Interviewer: The target is a putative lactoylglutathione lyase from the PVC group: MPKLLTSATVLLVRDVHASADYFRDCCGFKYDRFWGEPPSFCMVWRDHLCLMLKQTDQHDMIVPNWKVEEKLWDAYFWVDDADALYEEFKAAGAKMDYGPCDQPYGCREFGIQDLDGHDIAFGQDMDTSAAE

The starting minibinder is: MSELEKELAEFFTEIAEKYEEAEQEDGSIMMTQAFAAAVRLKKRAKEVAEKYSEEEVKEAIEEFKERTDDKELRYAADGFEIFADAAFDDRR

Predicted complex (target, then binder):
Amino acid sequence: MPKLLTSATVLLVRDVHASADYFRDCCGFKYDRFWGEPPSFCMVWRDHLCLMLKQTDQHDMIVPNWKVEEKLWDAYFWVDDADALYEEFKAAGAKMDYGPCDQPYGCREFGIQDLDGHDIAFGQDMDTSAAE
Amino acid sequence: MSELEKELAEFFTEIAEKYEEAEQEDGSIMMTQAFAAAVRLKKRAKEVAEKYSEEEVKEAIEEFKERTDDKELRYAADGFEIFADAAFDDRR
């Protein structure tokens, strides 16, 4: 049967260099180059996860979801240890948004905000049979 | 030059050609071609990490970088290293 193999979240940003550095320095992502002339695009990677950062001059059209729908993220990632990741991001200076907290849908979760106001959540599925 | 370094040099040359093709494009076409090249790097890095030790791979990458100043080839090597590191970490 056909399978989906991977995905990449695409975020519009005001400054692709600043955004790439933020995800590198504060969130442990890595990147190797910028694309475009002048540079307008960068892929940042961590643990096979990709964020595609696309710069736009239409800054007023960068509308994070929470400005339209209360408490709505632009991206959600499942992680193996939400508390450890939270402490890593906090120590590195990420813009911490909320948590860590236990959500009613069974995830231990925290959120950060990027430089353009995009909310990004990181959740650990607390299925104790998988964790044990 | 080791067999691994020869293998990587050929592969990075192929990637650099894909990079140059992507740079002739713009917008979503450029982004798609850039991502496709990265996926190829990731796949090869996983295969290489299954055959060689982390030390062998890091040495081969370093030796390759010492022999080239070409920007596109160095980008390919840098991208490969990101995915090779991730592949070795997965083995923990």

Designer: All structures and binding changes here are computed predictions, not measurements.

Interviewer: Binder E23 forms a salt bridge with target R33 and touches W35, while binder Y75 and F83 rest on target R33 and W45, respectively. Is E23->D + Y75->H + F83->H something I'd regret ordering?

Designer: No, predicted binding improves, and this becomes the working design. D23 keeps the salt bridge, H83 stays against target W45, and H75 hydrogen-bonds to the backbone of target D32, as binder G79 did before. Binder Y19 also bonds to D32. These polar contacts may help, but no single mutation can take the credit.

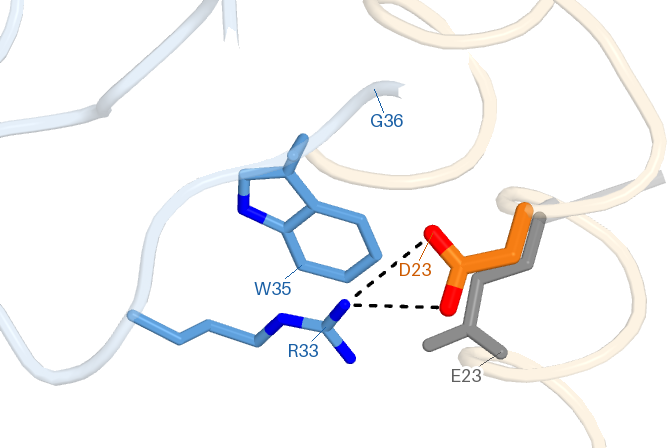
E23->D beside target R33, W35 and G36, with the old side chain gray, the new one orange and target residues blue. Dashes in these pictures mark polar contacts in a single prediction; the description keeps to bonds found in a majority of the models.

Interviewer: Binder M30 lies against target W35 and G36, and binder K42 hydrogen-bonds to the backbone of target H48. How does M30->F + K42->L alter recognition?

Designer: Predicted recognition worsens sharply. F30 trades target G36 for F41, and L42 touches target W45 and H48 without the hydrogen bond. Binder A22 also leaves target W35. Either the rigid ring or the missing bond could be responsible.

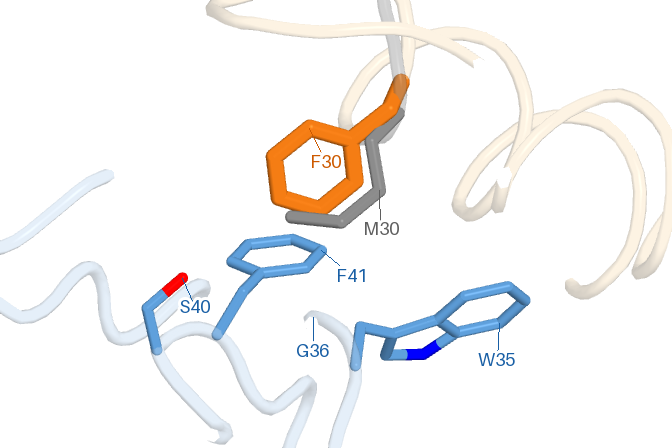
M30->F with target W35, G36, S40 and F41.

Interviewer: Binder M31 contacts target F41 and K54. With M31->L, would binding get stronger?

Designer: No, it is predicted to weaken. L31 touches the same residues, so the contacts don't explain the loss. Perhaps flexible, unbranched methionine fits between them better.

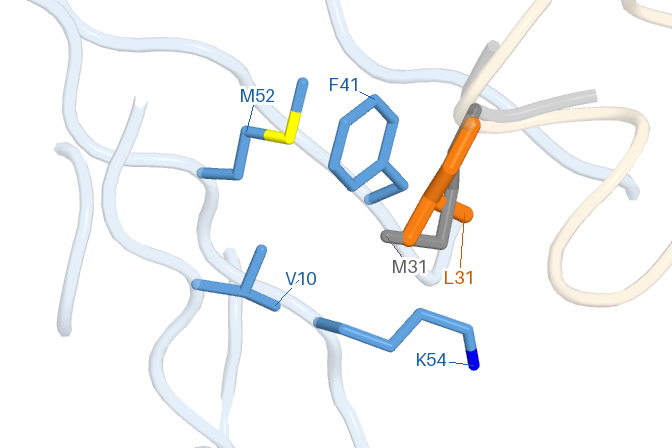
M31->L with target V10, F41, M52 and K54.

Interviewer: Suppose H83->Y is introduced where the binder's fourth helix meets target W45. What happens to binding?

Designer: It is expected to weaken greatly. Y83 gains a hydrogen bond to W45, but binder A38 loses contact with that tryptophan, and binder H75 loses its bond to target D32. The longer ring may nudge the neighbouring contacts apart.

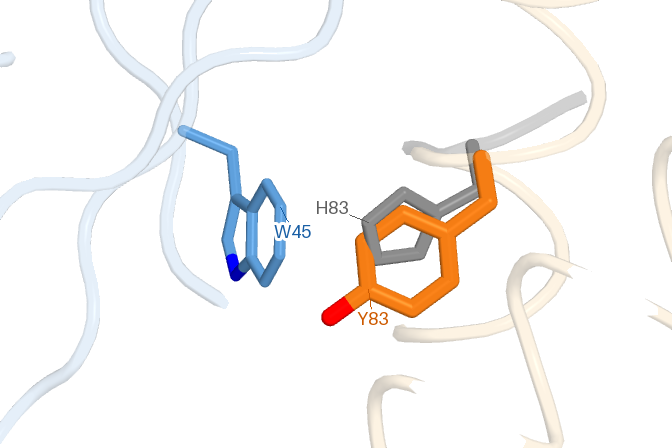
H83->Y beside target W45.

Interviewer: Binder E72 has a salt bridge to target R33, and binder D78 only grazes target D32. Would I regret ordering E72->K + D78->N?

Designer: No, modelled binding improves, and both mutations join the working design. K72 has no lasting target contact, N78 still just brushes D32, and binder Y19 loses its contacts with target D32 and R33. Removing negative charge near acidic D32 may outweigh those losses, though the two mutations aren't separated.

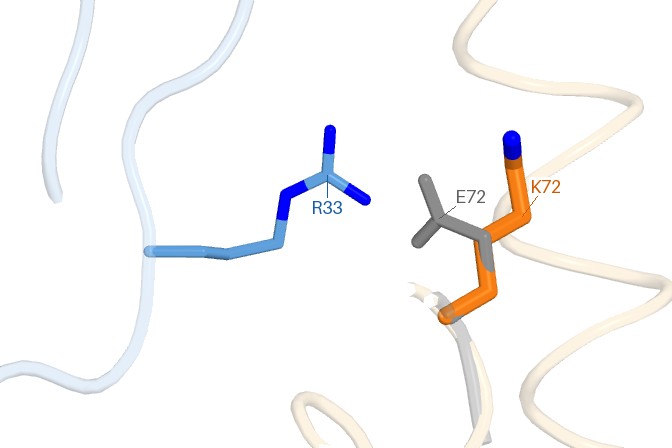
E72->K near target R33.

Interviewer: Binder K18 and K72 make no steady contact, while binder H83 sits on target W45. What does K18->E + K72->E + H83->M do to recognition?

Designer: It is predicted to get much worse. E72 restores the salt bridge to target R33, and M83 still meets W45. However, binder F35 loses target T6 and A8, and binder A38 loses target W45. I suspect disturbed packing around position 83, although the added negative charge could also matter.

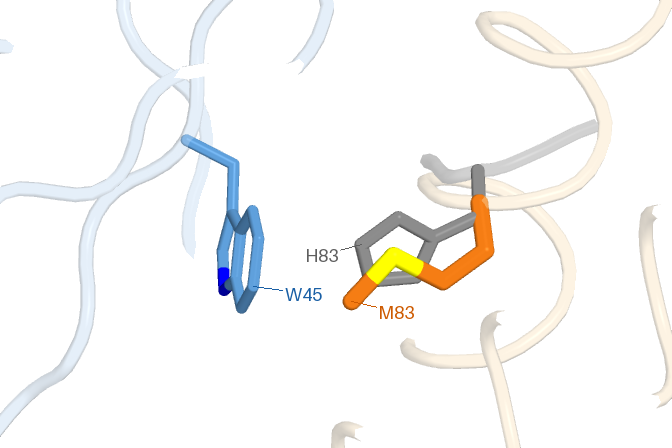
H83->M beside target W45.

Interviewer: Binder F35, on the second helix, nestles among target T6, A8, M43, W45 and M52, and binder A86 touches target H48. Would F35->L + A86->K strengthen binding?

Designer: No, computed binding falls steeply. L35 retains only target M52. K86 reaches target D47 and H48, but binder K42 loses its hold on H48. Leucine probably underfills this largely hydrophobic patch, and the new lysine may crowd K42.

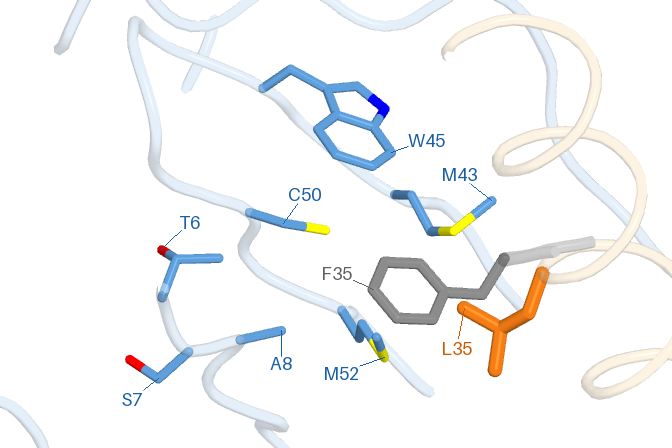
F35->L among target T6, A8, M43, W45, C50 and M52.

Interviewer: Binder V39 skims target T6, and binder D90 hydrogen-bonds to target H48. Suppose the mutant is V39->N + D90->L. What happens?

Designer: Little change is predicted, so the working design stays. N39 only brushes target T6 and W45, and L90 rests on target D47 instead of H48. Binder K46 and H83 pick up contacts with H48, which may offset the lost bond.

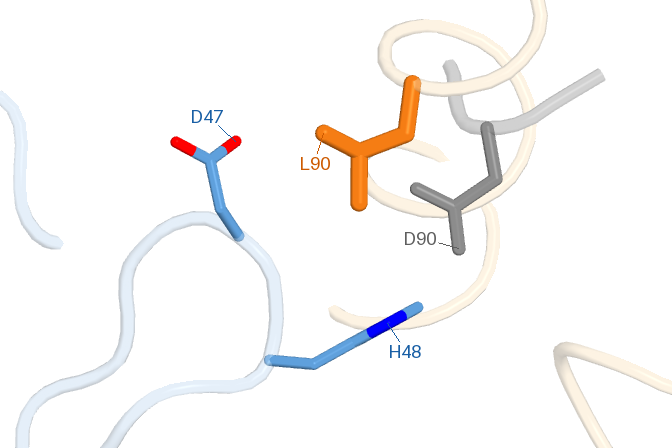
D90->L with target D47 and H48.

Interviewer: Binder A34 touches target W35, binder H75 bonds to the backbone of target D32, and binder H83 meets target W45. Is A34->W + H75->D + H83->F an order I'd regret?

Designer: Probably; predicted binding is far worse. The binder can't be placed reliably, so there are no new contacts to describe. Tryptophan may be too large for alanine's space, and D75 could repel target D32.

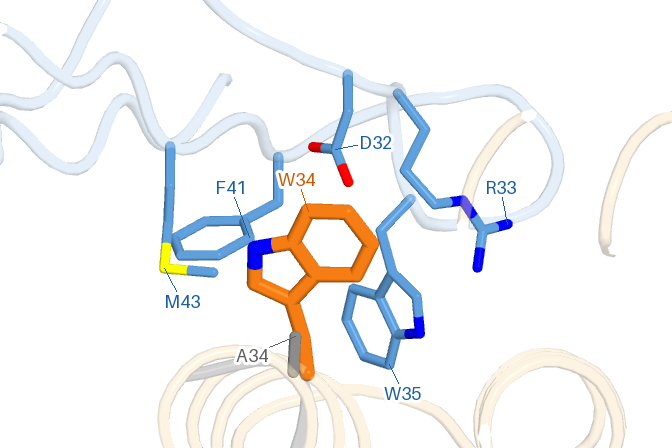
A34->W with target D32, R33, W35, F41 and M43.

Interviewer: Binder V39 hardly reaches target T6. How does V39->M alter recognition?

Designer: Modelled recognition is about the same, and valine stays. The longer M39 does settle against T6, but that extra contact seems to add little.

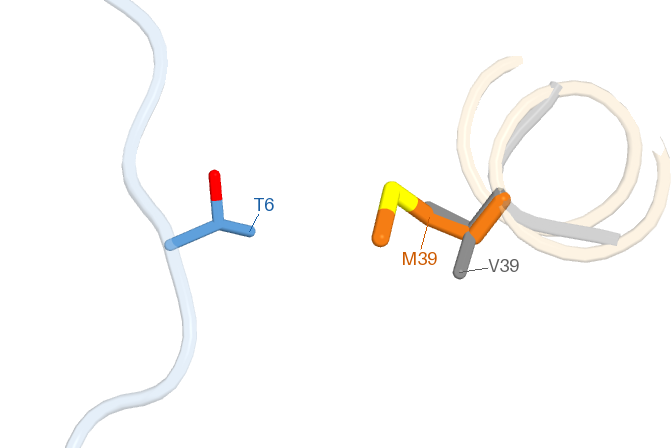
V39->M beside target T6.

Interviewer: If the binder carried H83->I, replacing the ring that lies on target W45, would binding get stronger?

Designer: No, it is predicted to weaken a great deal. I83 still touches W45, but binder H75 loses its bond to target D32. Since tyrosine also fares badly, the site seems to suit histidine's compact, polar ring, and merely touching W45 isn't enough.

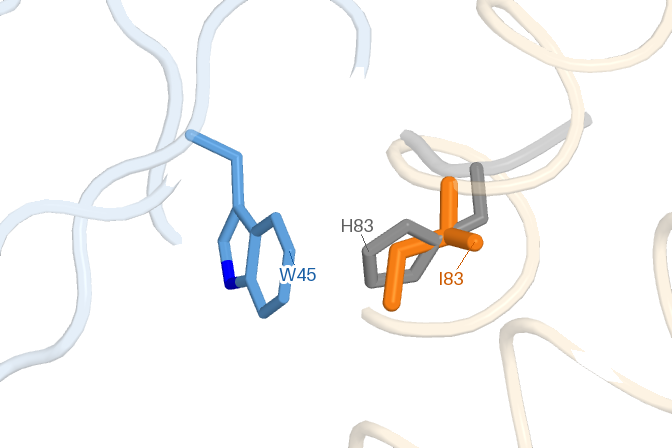
H83->I beside target W45.

Interviewer: Binder M30 now contacts target W35, G36 and F41, and binder M31 contacts target F41 and K54. Suppose M30->L + M31->L goes in. What follows?

Designer: Binding is expected to drop sharply. L31 keeps its partners, but L30 holds only W35. Binder A22 leaves target W35, binder A86 leaves target H48, and binder H75 loses its hydrogen bond. M31->L alone costs less in an earlier design, so leucine's shorter reach at 30 probably adds to the damage.

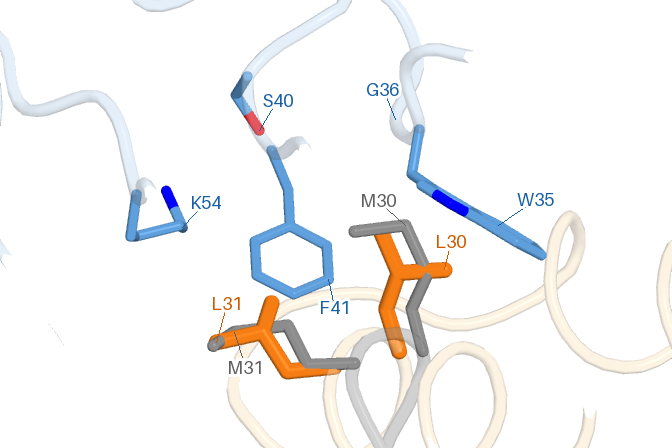
M30->L + M31->L with target W35, G36, S40, F41 and K54.

Interviewer: Binder A22 touches target W35, binder F35 spans target T6, A8, M43, W45 and M52, and binder I82 lies along target K30, Y31 and D32. How does A22->I + F35->Y + I82->F affect recognition?

Designer: It worsens greatly in the prediction. I22 keeps W35, Y35 gains target C50 but loses T6 and A8, and F82 adds target W45. Binder D23 loses its salt bridge, and binder H75 its hydrogen bond. All three side chains grow, so their bulk may shift the binder off those polar contacts.

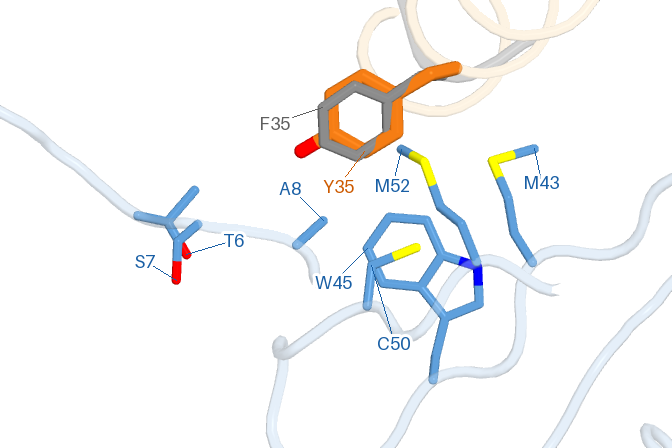
F35->Y among target T6, A8, M43, W45, C50 and M52.

Interviewer: With binder A34 on target W35, and binder I82 along target K30 to D32, would A34->Y + I82->F give stronger binding?

Designer: No, predicted binding is much weaker. Y34 adds target F41 and F82 adds target W45, yet binder A22 and M30 both lose target W35, and binder D23 loses target R33. The larger rings seem to make their contacts by displacing others.

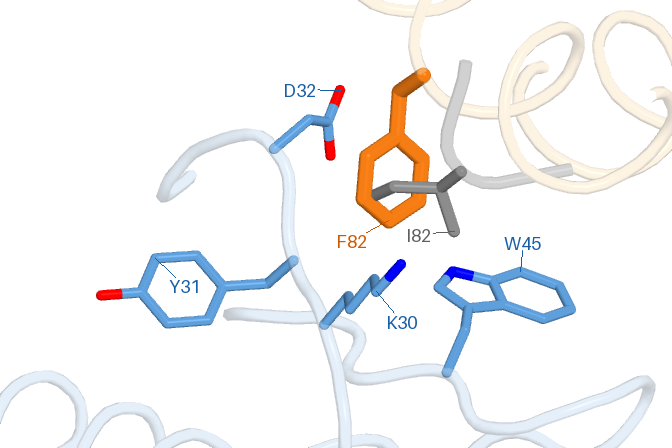
I82->F with target K30, Y31, D32 and W45.

Interviewer: Binder K43, on the second helix, has no stable contact with the target. Suppose K43->E is introduced. What happens to binding?

Designer: It is predicted to improve, and E43 enters the working design. It makes no stable contact either, and neighbouring binder K42 loses its bond to the backbone of target H48. The contacts don't explain the gain; an effect on overall charge or on the helix is only a guess.

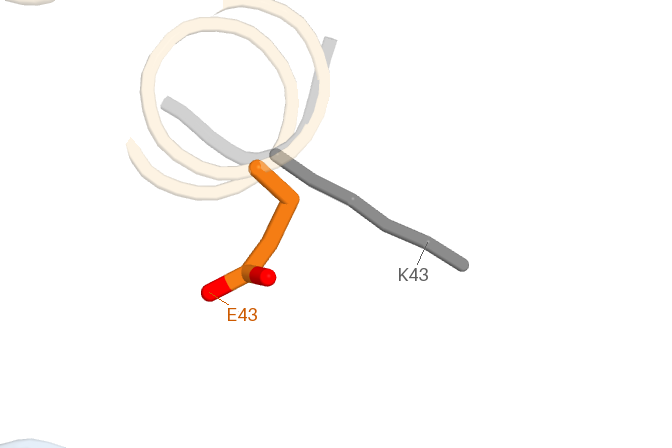
K43->E, with no target residue near enough to draw.

Interviewer: Binder D23 pairs with target R33, and binder A86 sits against target H48. Would I regret D23->E + A86->I?

Designer: Probably; computed binding gets far worse. E23 keeps the salt bridge and adds target W35, while I86 adds target D47. Binder K42 gains a hydrogen bond to H48, but binder H75 loses its own to target D32. The larger side chains may alter how the binder sits, though neither is tried alone.

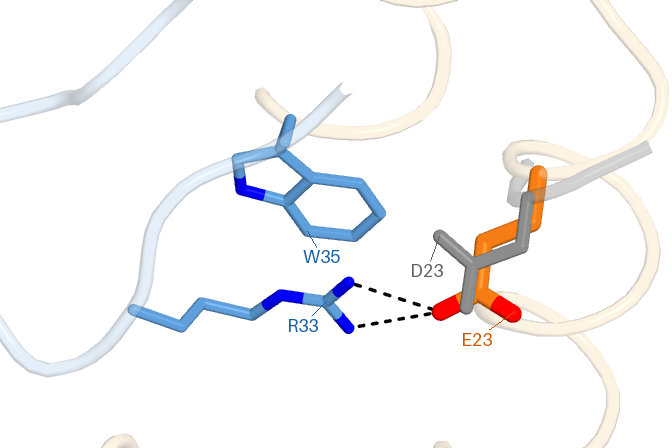
D23->E beside target R33 and W35.

Interviewer: Binder F35 still covers target T6, A8, M43, W45 and M52. How does F35->R change recognition?

Designer: Predicted recognition is far poorer. R35 keeps only M52, and binder K42 slips from target H48 to W45. A charged side chain probably suits this largely nonpolar patch badly, and here the loss traces to position 35 alone.

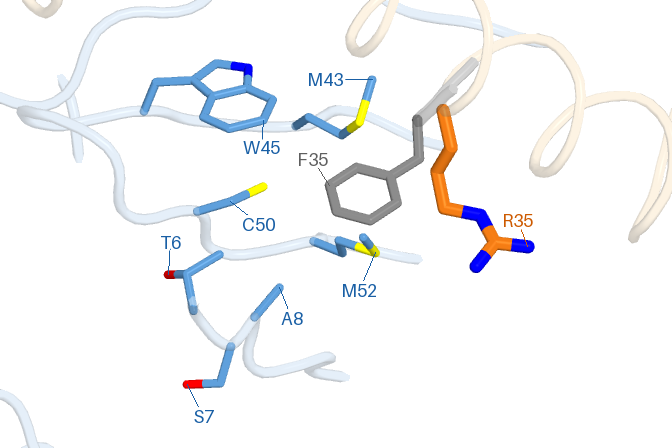
F35->R among target T6, A8, M43, W45, C50 and M52.

Interviewer: Which design comes out best?

Designer: The one carrying E23->D + K43->E + E72->K + Y75->H + D78->N + F83->H. Its predicted binding is far better than the starting design's, and its interface is modelled with confidence.

Its sequence is: MSELEKELAEFFTEIAEKYEEADQEDGSIMMTQAFAAAVRLKERAKEVAEKYSEEEVKEAIEEFKERTDDKKLRHAANGFEIHADAAFDDRR

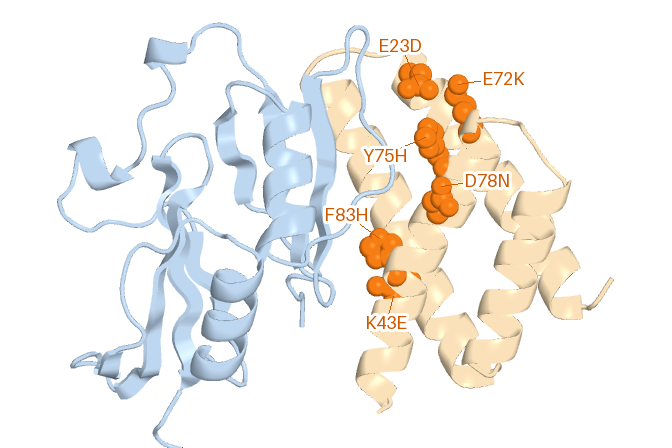
The final complex, with the target pale blue, the binder pale orange and side chains that differ from the start as orange spheres.

Interviewer: So what does this target want from a binder?

Designer: The predictions favor phenylalanine at binder position 35, against target M43, W45 and M52, and histidine at binder 83, beside W45. They prefer methionine to leucine at binder 31, against target F41 and K54. With less certainty, because the mutations come in groups, they favor binder M30 and small A22 and A34 around target W35, binder I82 along target K30 to D32, and binder A86 by target H48.

Among polar contacts, they favor binder D23 pairing with target R33, and binder H75 bonding to the backbone of target D32, a bond missing from many of the poorer mutants. They also favor binder E43, and K72 together with N78, despite little direct contact. Binder 39 and 90 look tolerant. They argue against replacing binder F35 or H83, or adding bulk at 22, 34, 82 and 86, where new contacts tend to come at the expense of existing ones.